Q: The target is ecarpholin S, a basic phospholipase A2 homolog from Echis carinatus.

Target sequence: SVVELGKMIIQETGKSPFPSYTSYGCFCGGGERGPPLDATDRCCLAHSCCYDTLPDCSPKTDRYKYKRENGEIICENSTSCKKRICECDKAVAVCLRKNLNTYNKKYTYYPNFWCKGDIEKC

Starting nanobody sequence: ELQLVESGGGLVQAGGSLTVSCAASGRTFGITAMGWSRQAPGKERELVAGIRASGSTIYADSVKGRFTISRDNAKNTLYLQMNSLKPEDTAMYYCAAQQIFFRSPYSPILTDYWGQGTQVTVSG

Modelled complex:
């Protein structure tokens, strides 16, 4: 759920999801129109695409369990949905950490209508 | 709720100038950004210009140097001054705004609002 995702993001990046990622660029916090503005925004596009592979799951609300071993996020064996959601969330948290060096505060609270072009495809 | 109404569109000759306006009314608190988008027949809507509450601006490359966006916060009115108009600028021009609203101190909602559009037609 958004609870576990938020905890992962804080733990990986040191940034609170609000305000750092809930409305960043064209894809962090929702949005369908690209192109992604930077590497951080590409992480969020990939996360949205990951959830799209799970049409019968409820990623925002379904709670799951995970643990850390030597700093690595380990998604526990649970239902297929919970495990898959956890892996999507792990992937974005790791991706956001890798791209902290190019994080740009000017893209926080980026209006969706400033995003050009078509609905971005996965 | 926030309402946006455009005005000032019309017919203008190539090389001419026109100003379009957008009046914001209703719940106008928390507008974080505004902008102008345009849609020509058979084309997708494209951003023309945007302005943040801070005053920082962006422009599409196709209009840079010719168009100027500005906002009068006291009147809640957005402007687009269009100079050196070309037939390619012919489109329906839409005003848009992003509004922030807090459900709780740590739970913002960001919503986009659109006007009905004003037609700009540039004849050669």
């Amino acid at each position: 759920s958004v609870v576990e995702l938020g905890k992962m993001i804080i733990q990986e990046t040191g940034k609170s999801p609000f305000p750092s990622y809930t409305s960043y660029g064209c894809f962090c916090g929702g949005g369908e129109r690209g192109p992604p503005l930077d590497a951080t925004d590409r992480c969020c596009l990939a996360h949205s695409c990951c959830y799209d592979t799970l049409p019968d799951c409820s990623p925002k609300t379904d709670r799951y369990k995970y643990k850390r071993e030597n700093g690595e996020i380990i998604c526990e064996n649970s239902t297929s949905c919970k495990k898959r959601i956890c892996e999507c969330d792990k992937a974005v948290a790791v991706c956001l950490r890798k791209n902290l060096n190019t994080y740009n505060k000017k893209y926080t609270y980026y209006p969706n209508f400033w995003c050009k072009g078509d609905i971005e495809k996965c | 709720e926030l309402q946006l109404v455009e005005s000032g569109g019309g017919l203008v000759q190539a090389g001419g100038s026109l100003t379009v306006s957008c009046a914001a009314s209703g719940r106008t608190f928390g507008i974080t950004a505004m902008g102008w988008s345009r849609q020509a027949p058979g084309k997708e809507r494209e951003l023309v210009a945007g302005i943040r509450a801070s005053g920082s601006t962006i422009y599409a490359d196709s209009v840079k140097g010719r168009f100027t966006i500005s906002r009068d916060n006291a009147k809640n009115t957005l402007y687009l001054q269009m100079n050196s108009l070309k037939p390619e600028d012919t489109a329906m021009y839409y005003c848009a705004a992003q509004q922030i609203f807090f459900r709780s101190p740590y739970s913002p909602i960001l919503t986009d609002y659109w006007g009905q559009g004003t037609q700009v037609t540039v004849s050669g």

A: All structures and effects on binding described here are computed predictions, not measurements.

Q: With residues numbered sequentially along each chain, the first step is I58F/P105L in the binder. What happens?

A: In CDR2, I58 rests against target W114, while P105 in CDR3 only grazes target F18. The pair is predicted to bind worse than the parent, here the starting design. No reliable pose emerges. Phenylalanine may be too bulky beside the target tryptophan, but either edit could be responsible.

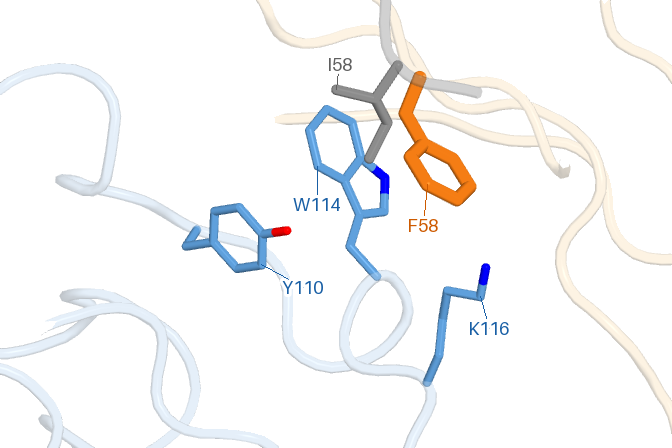
I58F is shown with target Y110, W114 and K116, with the old side chain gray, the new one orange and target residues blue. Throughout, dashed lines are the polar contacts of just the one model drawn; the discussion ignores those that don't recur across predictions.

Q: What about A33Y/L110V?

A: A33 in CDR1 sits against target P111 and W114, and L110 in CDR3 lightly touches target S23 and Y109. Predicted binding is worse, and the new contacts are uncertain. A tyrosine may not fit where alanine meets two rings, though its effect cannot be separated from that of L110V.

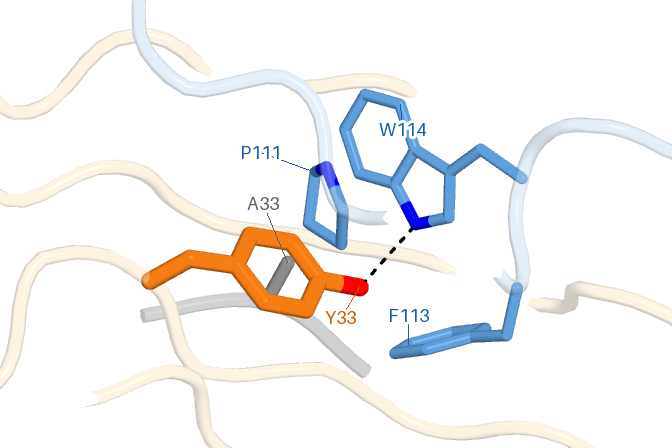
A33Y is shown with target P111, F113 and W114.

Q: How does T111V fare?

A: T111 in CDR3 has no consistent contact with the target. With valine, the design is predicted to bind about as well as the parent, so the edit is not kept. Its pose is uncertain, but the result suits a position that contributes little to the interface.

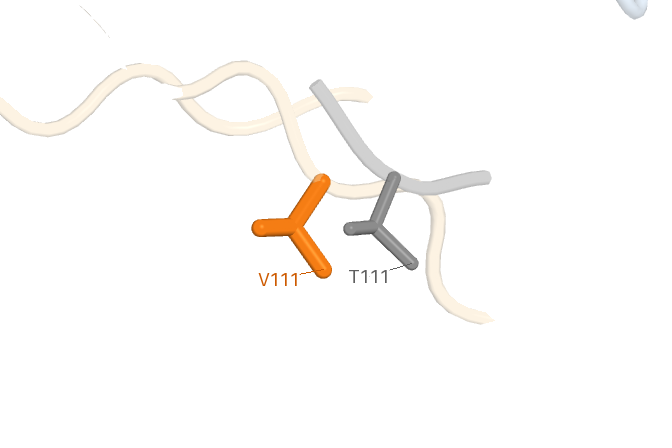
T111V is shown with no target residue near enough to draw.

Q: What does G35V do?

A: G35 in CDR1 just brushes target F113. This variant is predicted to bind worse, with no dependable pose. Glycine has no side chain, so it may leave room for the target's ring that valine would take up.

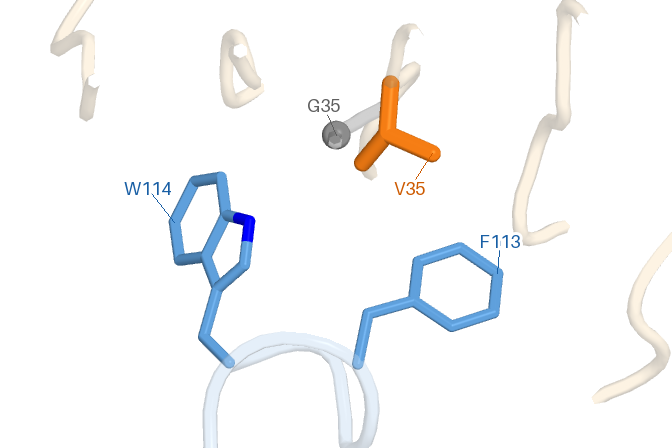
G35V is shown with target F113 and W114.

Q: And R52M?

A: R52 in CDR2 hydrogen-bonds to the backbone of target K106 and Y109 and lies against target W114. Predicted binding is essentially unchanged, and the parent stays. Methionine cannot be placed with confidence, but its side chain cannot donate those hydrogen bonds, which suggests they are dispensable.

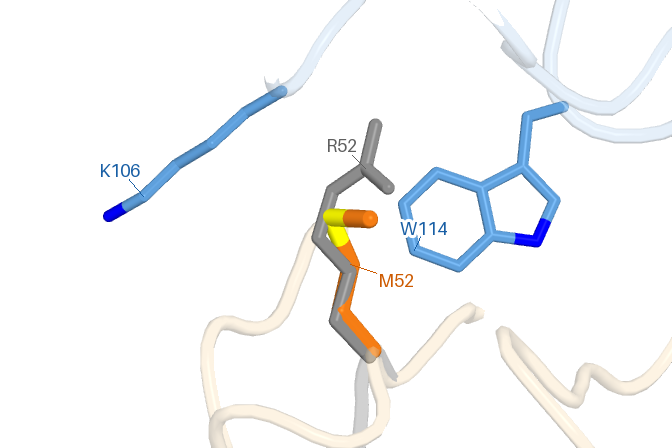
R52M is shown with target K106 and W114, with the old binder overlaid on the new pose.

Q: What comes of R52L/I100V?

A: R52 has those same contacts, and I100 in CDR3 leans on target Y109. The pair is predicted to bind much like the parent and is not carried forward. L52 meets target K106, Y109 and W114, while V100 now touches target F18. Binder T32 gains contact with target Y109, and target K116 forms a salt bridge with binder E44 and a backbone hydrogen bond with binder R45. E44 also escapes the like charge of target D118, but binder D112 loses its hydrogen bond to the backbone of target F113. The gains and losses may cancel.

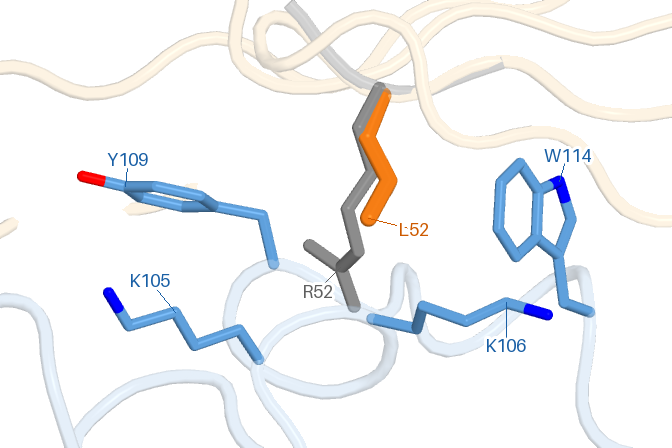
R52L is shown with target K105, K106, Y109 and W114, with the old binder overlaid on the new pose.

Q: How about R52W/P108L?

A: Along with the same arginine, this replaces P108 in CDR3, which contacts target F18. The prediction is about level with the parent, which stays. W52 hydrogen-bonds to the backbone of target K106 and nestles against target K106, Y107, Y110 and W114. L108 touches target F18 and Y109. Binder E46 and L47 reach target K116, E46 through a salt bridge, while binder D112 again loses its hydrogen bond. A broader set of contacts need not improve predicted binding.

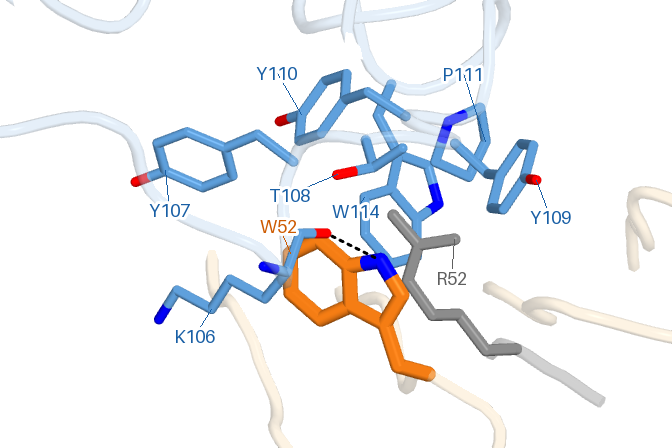
R52W is shown with target residues including K106, Y107, Y110 and W114.

Q: What is the result of G35I/Y106W?

A: Binder G35 and Y106 make only glancing contact with target F113 and F18, respectively. Together the edits are predicted to bind worse, and no trustworthy pose results. As with G35V, crowding at position 35 is plausible, although the tryptophan may also contribute.

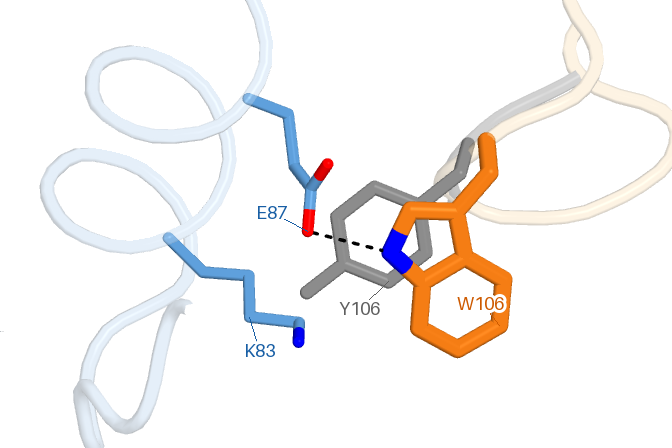
Y106W is shown with target K83 and E87, with the old binder overlaid on the new pose.

Q: What happens with A96L?

A: A96 in CDR3 sits against target F113. Leucine makes no clear difference to predicted binding and is not kept. The pose is unresolved, so contacts cannot explain how the extra bulk is tolerated.

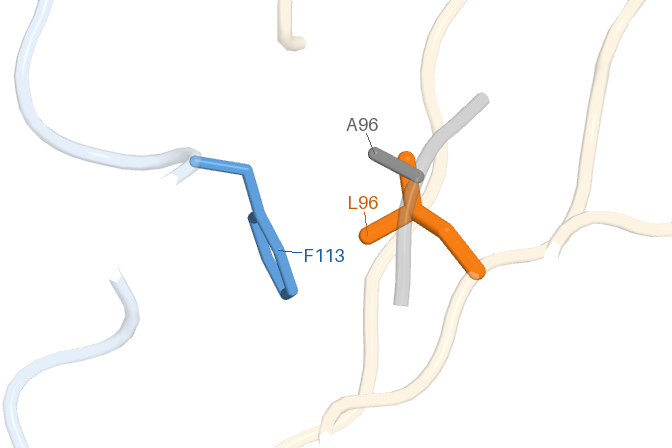
A96L is shown with target F113.

Q: And with Q98K?

A: Q98 in CDR3 rests on target P111. The lysine variant is predicted to bind worse. Its contacts are uncertain, but a positive charge may be costly to bury against this largely nonpolar patch of a basic protein.

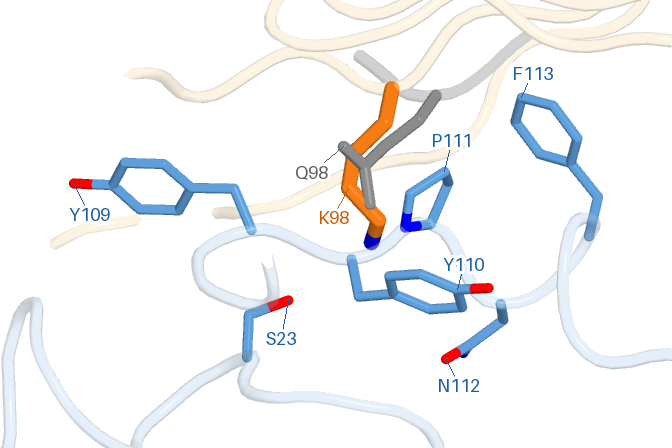
Q98K is shown with target residues including Y109, P111 and F113.

Q: How does A97L compare?

A: A97 in CDR3 only skims target F113. Predicted binding stays about the same, and the parent is retained. There is no reliable pose, though the side chain may point away from the target.

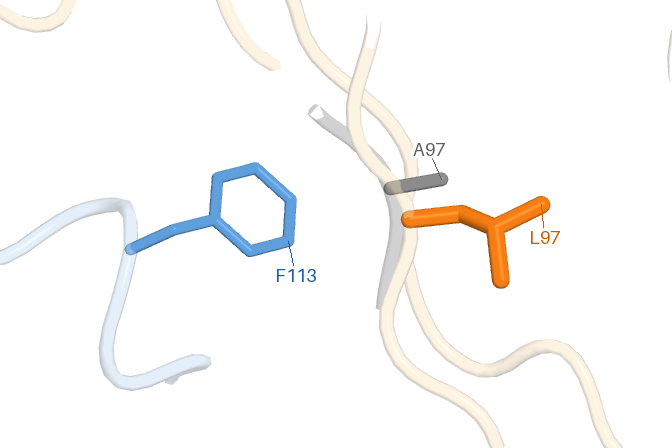
A97L is shown with target F113.

Q: What does I58Y do?

A: It replaces the isoleucine lying against target W114, this time as a lone edit. The design is predicted to bind worse and has no dependable pose. Taken with the step containing I58F, this suggests that an aromatic ring fits here less well than isoleucine.

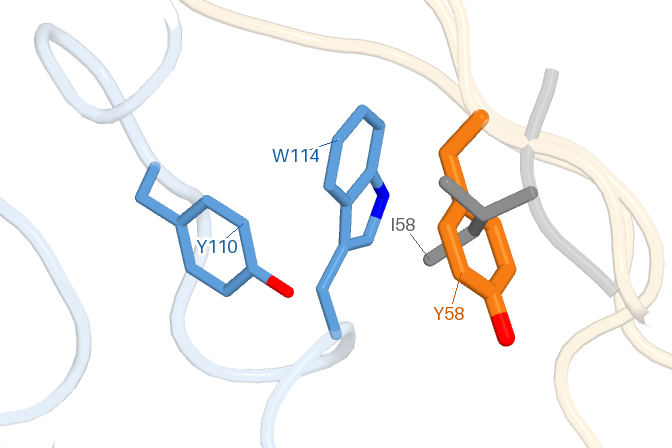
I58Y is shown with target Y110 and W114.

Q: What about Y106R?

A: Y106 in CDR3 scarcely reaches target F18. With arginine, the design is predicted to bind better and becomes the parent. R106 lies against F18, and binder M34 gains a backbone hydrogen bond to target W114, while binder D112 loses its bond to target F113. Arginine's long chain and flat, charged tip can both sit well on an aromatic ring, which may explain the gain.

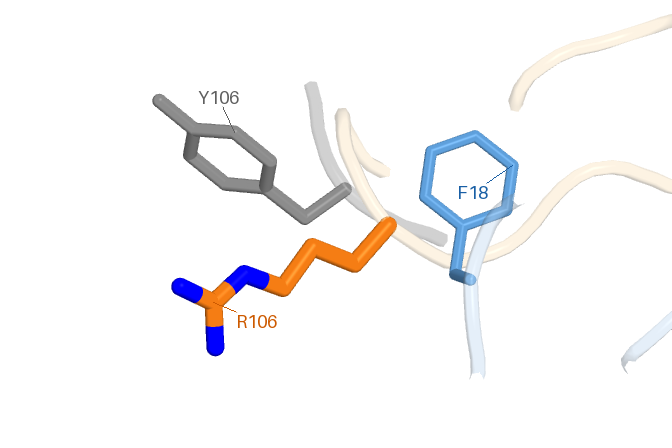
Y106R is shown with target F18.

Q: How does R52F/P108V fare on that parent?

A: There, binder R52 hydrogen-bonds to the backbone of target K106, T108 and Y109 and touches target W114, while binder P108 meets target F18. The pair is predicted to bind better, and both edits are carried forward. F52 fits against target K106, Y107, Y110 and W114, V108 keeps the F18 contact, and the hydrogen bond from binder M34 disappears. Phenylalanine may suit this aromatic cluster. However, tryptophan reaches the same residues without a gain when paired with P108L, and neither F52 nor V108 appears alone, so the credit belongs to the pair.

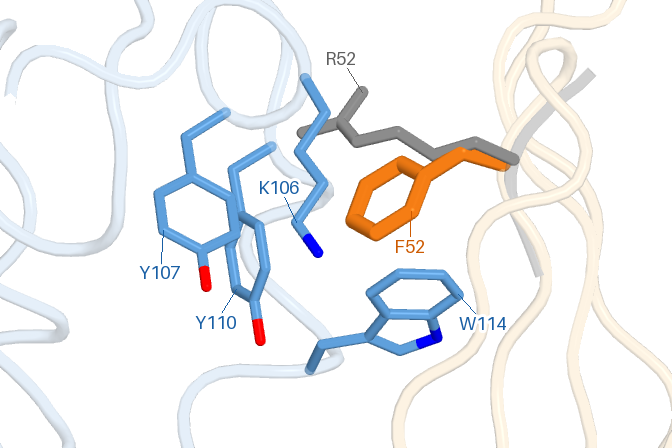
R52F is shown with target K106, Y107, Y110 and W114, with the old binder overlaid on the new pose.

Q: And D112E?

A: In this parent, D112 in CDR3 touches target F113 without hydrogen-bonding to it. Predicted binding is better with glutamate, so the edit is kept. E112 touches the same residue. Its extra length may allow a more comfortable fit, but the contacts do not explain the gain.

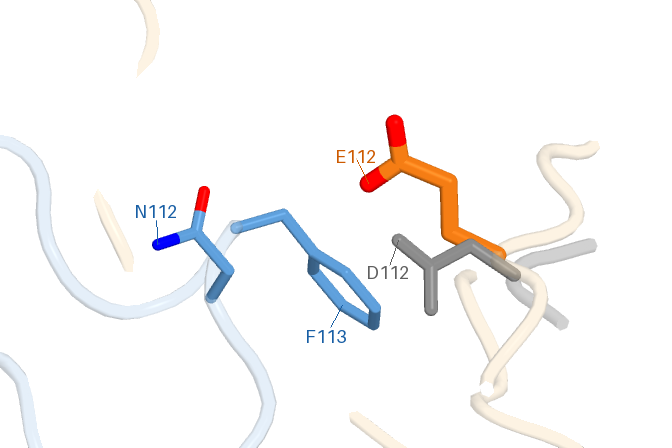
D112E is shown with target N112 and F113.

Q: Which design is best overall?

A: The one carrying R52F/Y106R/P108V/D112E is predicted to bind far better than the start, with moderate confidence in its modelled interface.

Final sequence: ELQLVESGGGLVQAGGSLTVSCAASGRTFGITAMGWSRQAPGKERELVAGIFASGSTIYADSVKGRFTISRDNAKNTLYLQMNSLKPEDTAMYYCAAQQIFFRSPRSVILTEYWGQGTQVTVSG

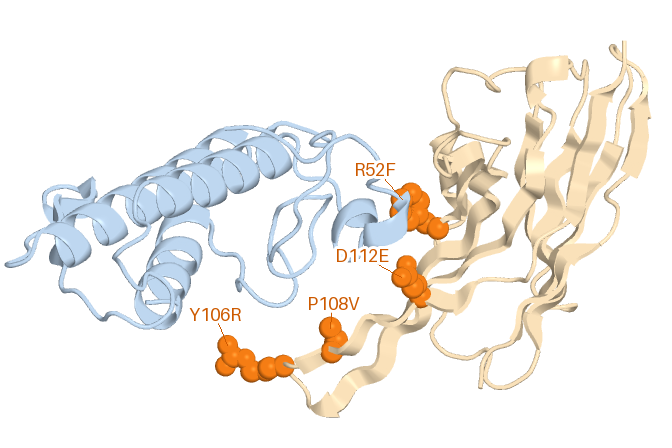
The whole final complex is shown with the target pale blue, the binder pale orange and side chains that differ from the start as orange spheres.

Q: What does this target want from a binder?

A: The predictions favor close packing around the target's aromatic stretch from Y107 to W114, plus its F18. Target W114 is surrounded by binder A33, L47, I58 and F52, and target F113 by binder A96, Q98, E112 and the nanobody's own W114. Binder I100 and L110 cover target Y109, whose backbone hydrogen-bonds to Q98, and binder R106 and V108 hold target F18.

On the binder, they favor arginine at 106, glutamate at 112, and phenylalanine at 52 together with valine at 108. They disfavor branched side chains in place of G35, aromatic rings at 58 and lysine at 98. Position 33 is probably best left small, though that rests on a paired edit. Designs that add salt bridges to target K116 show no net predicted gain.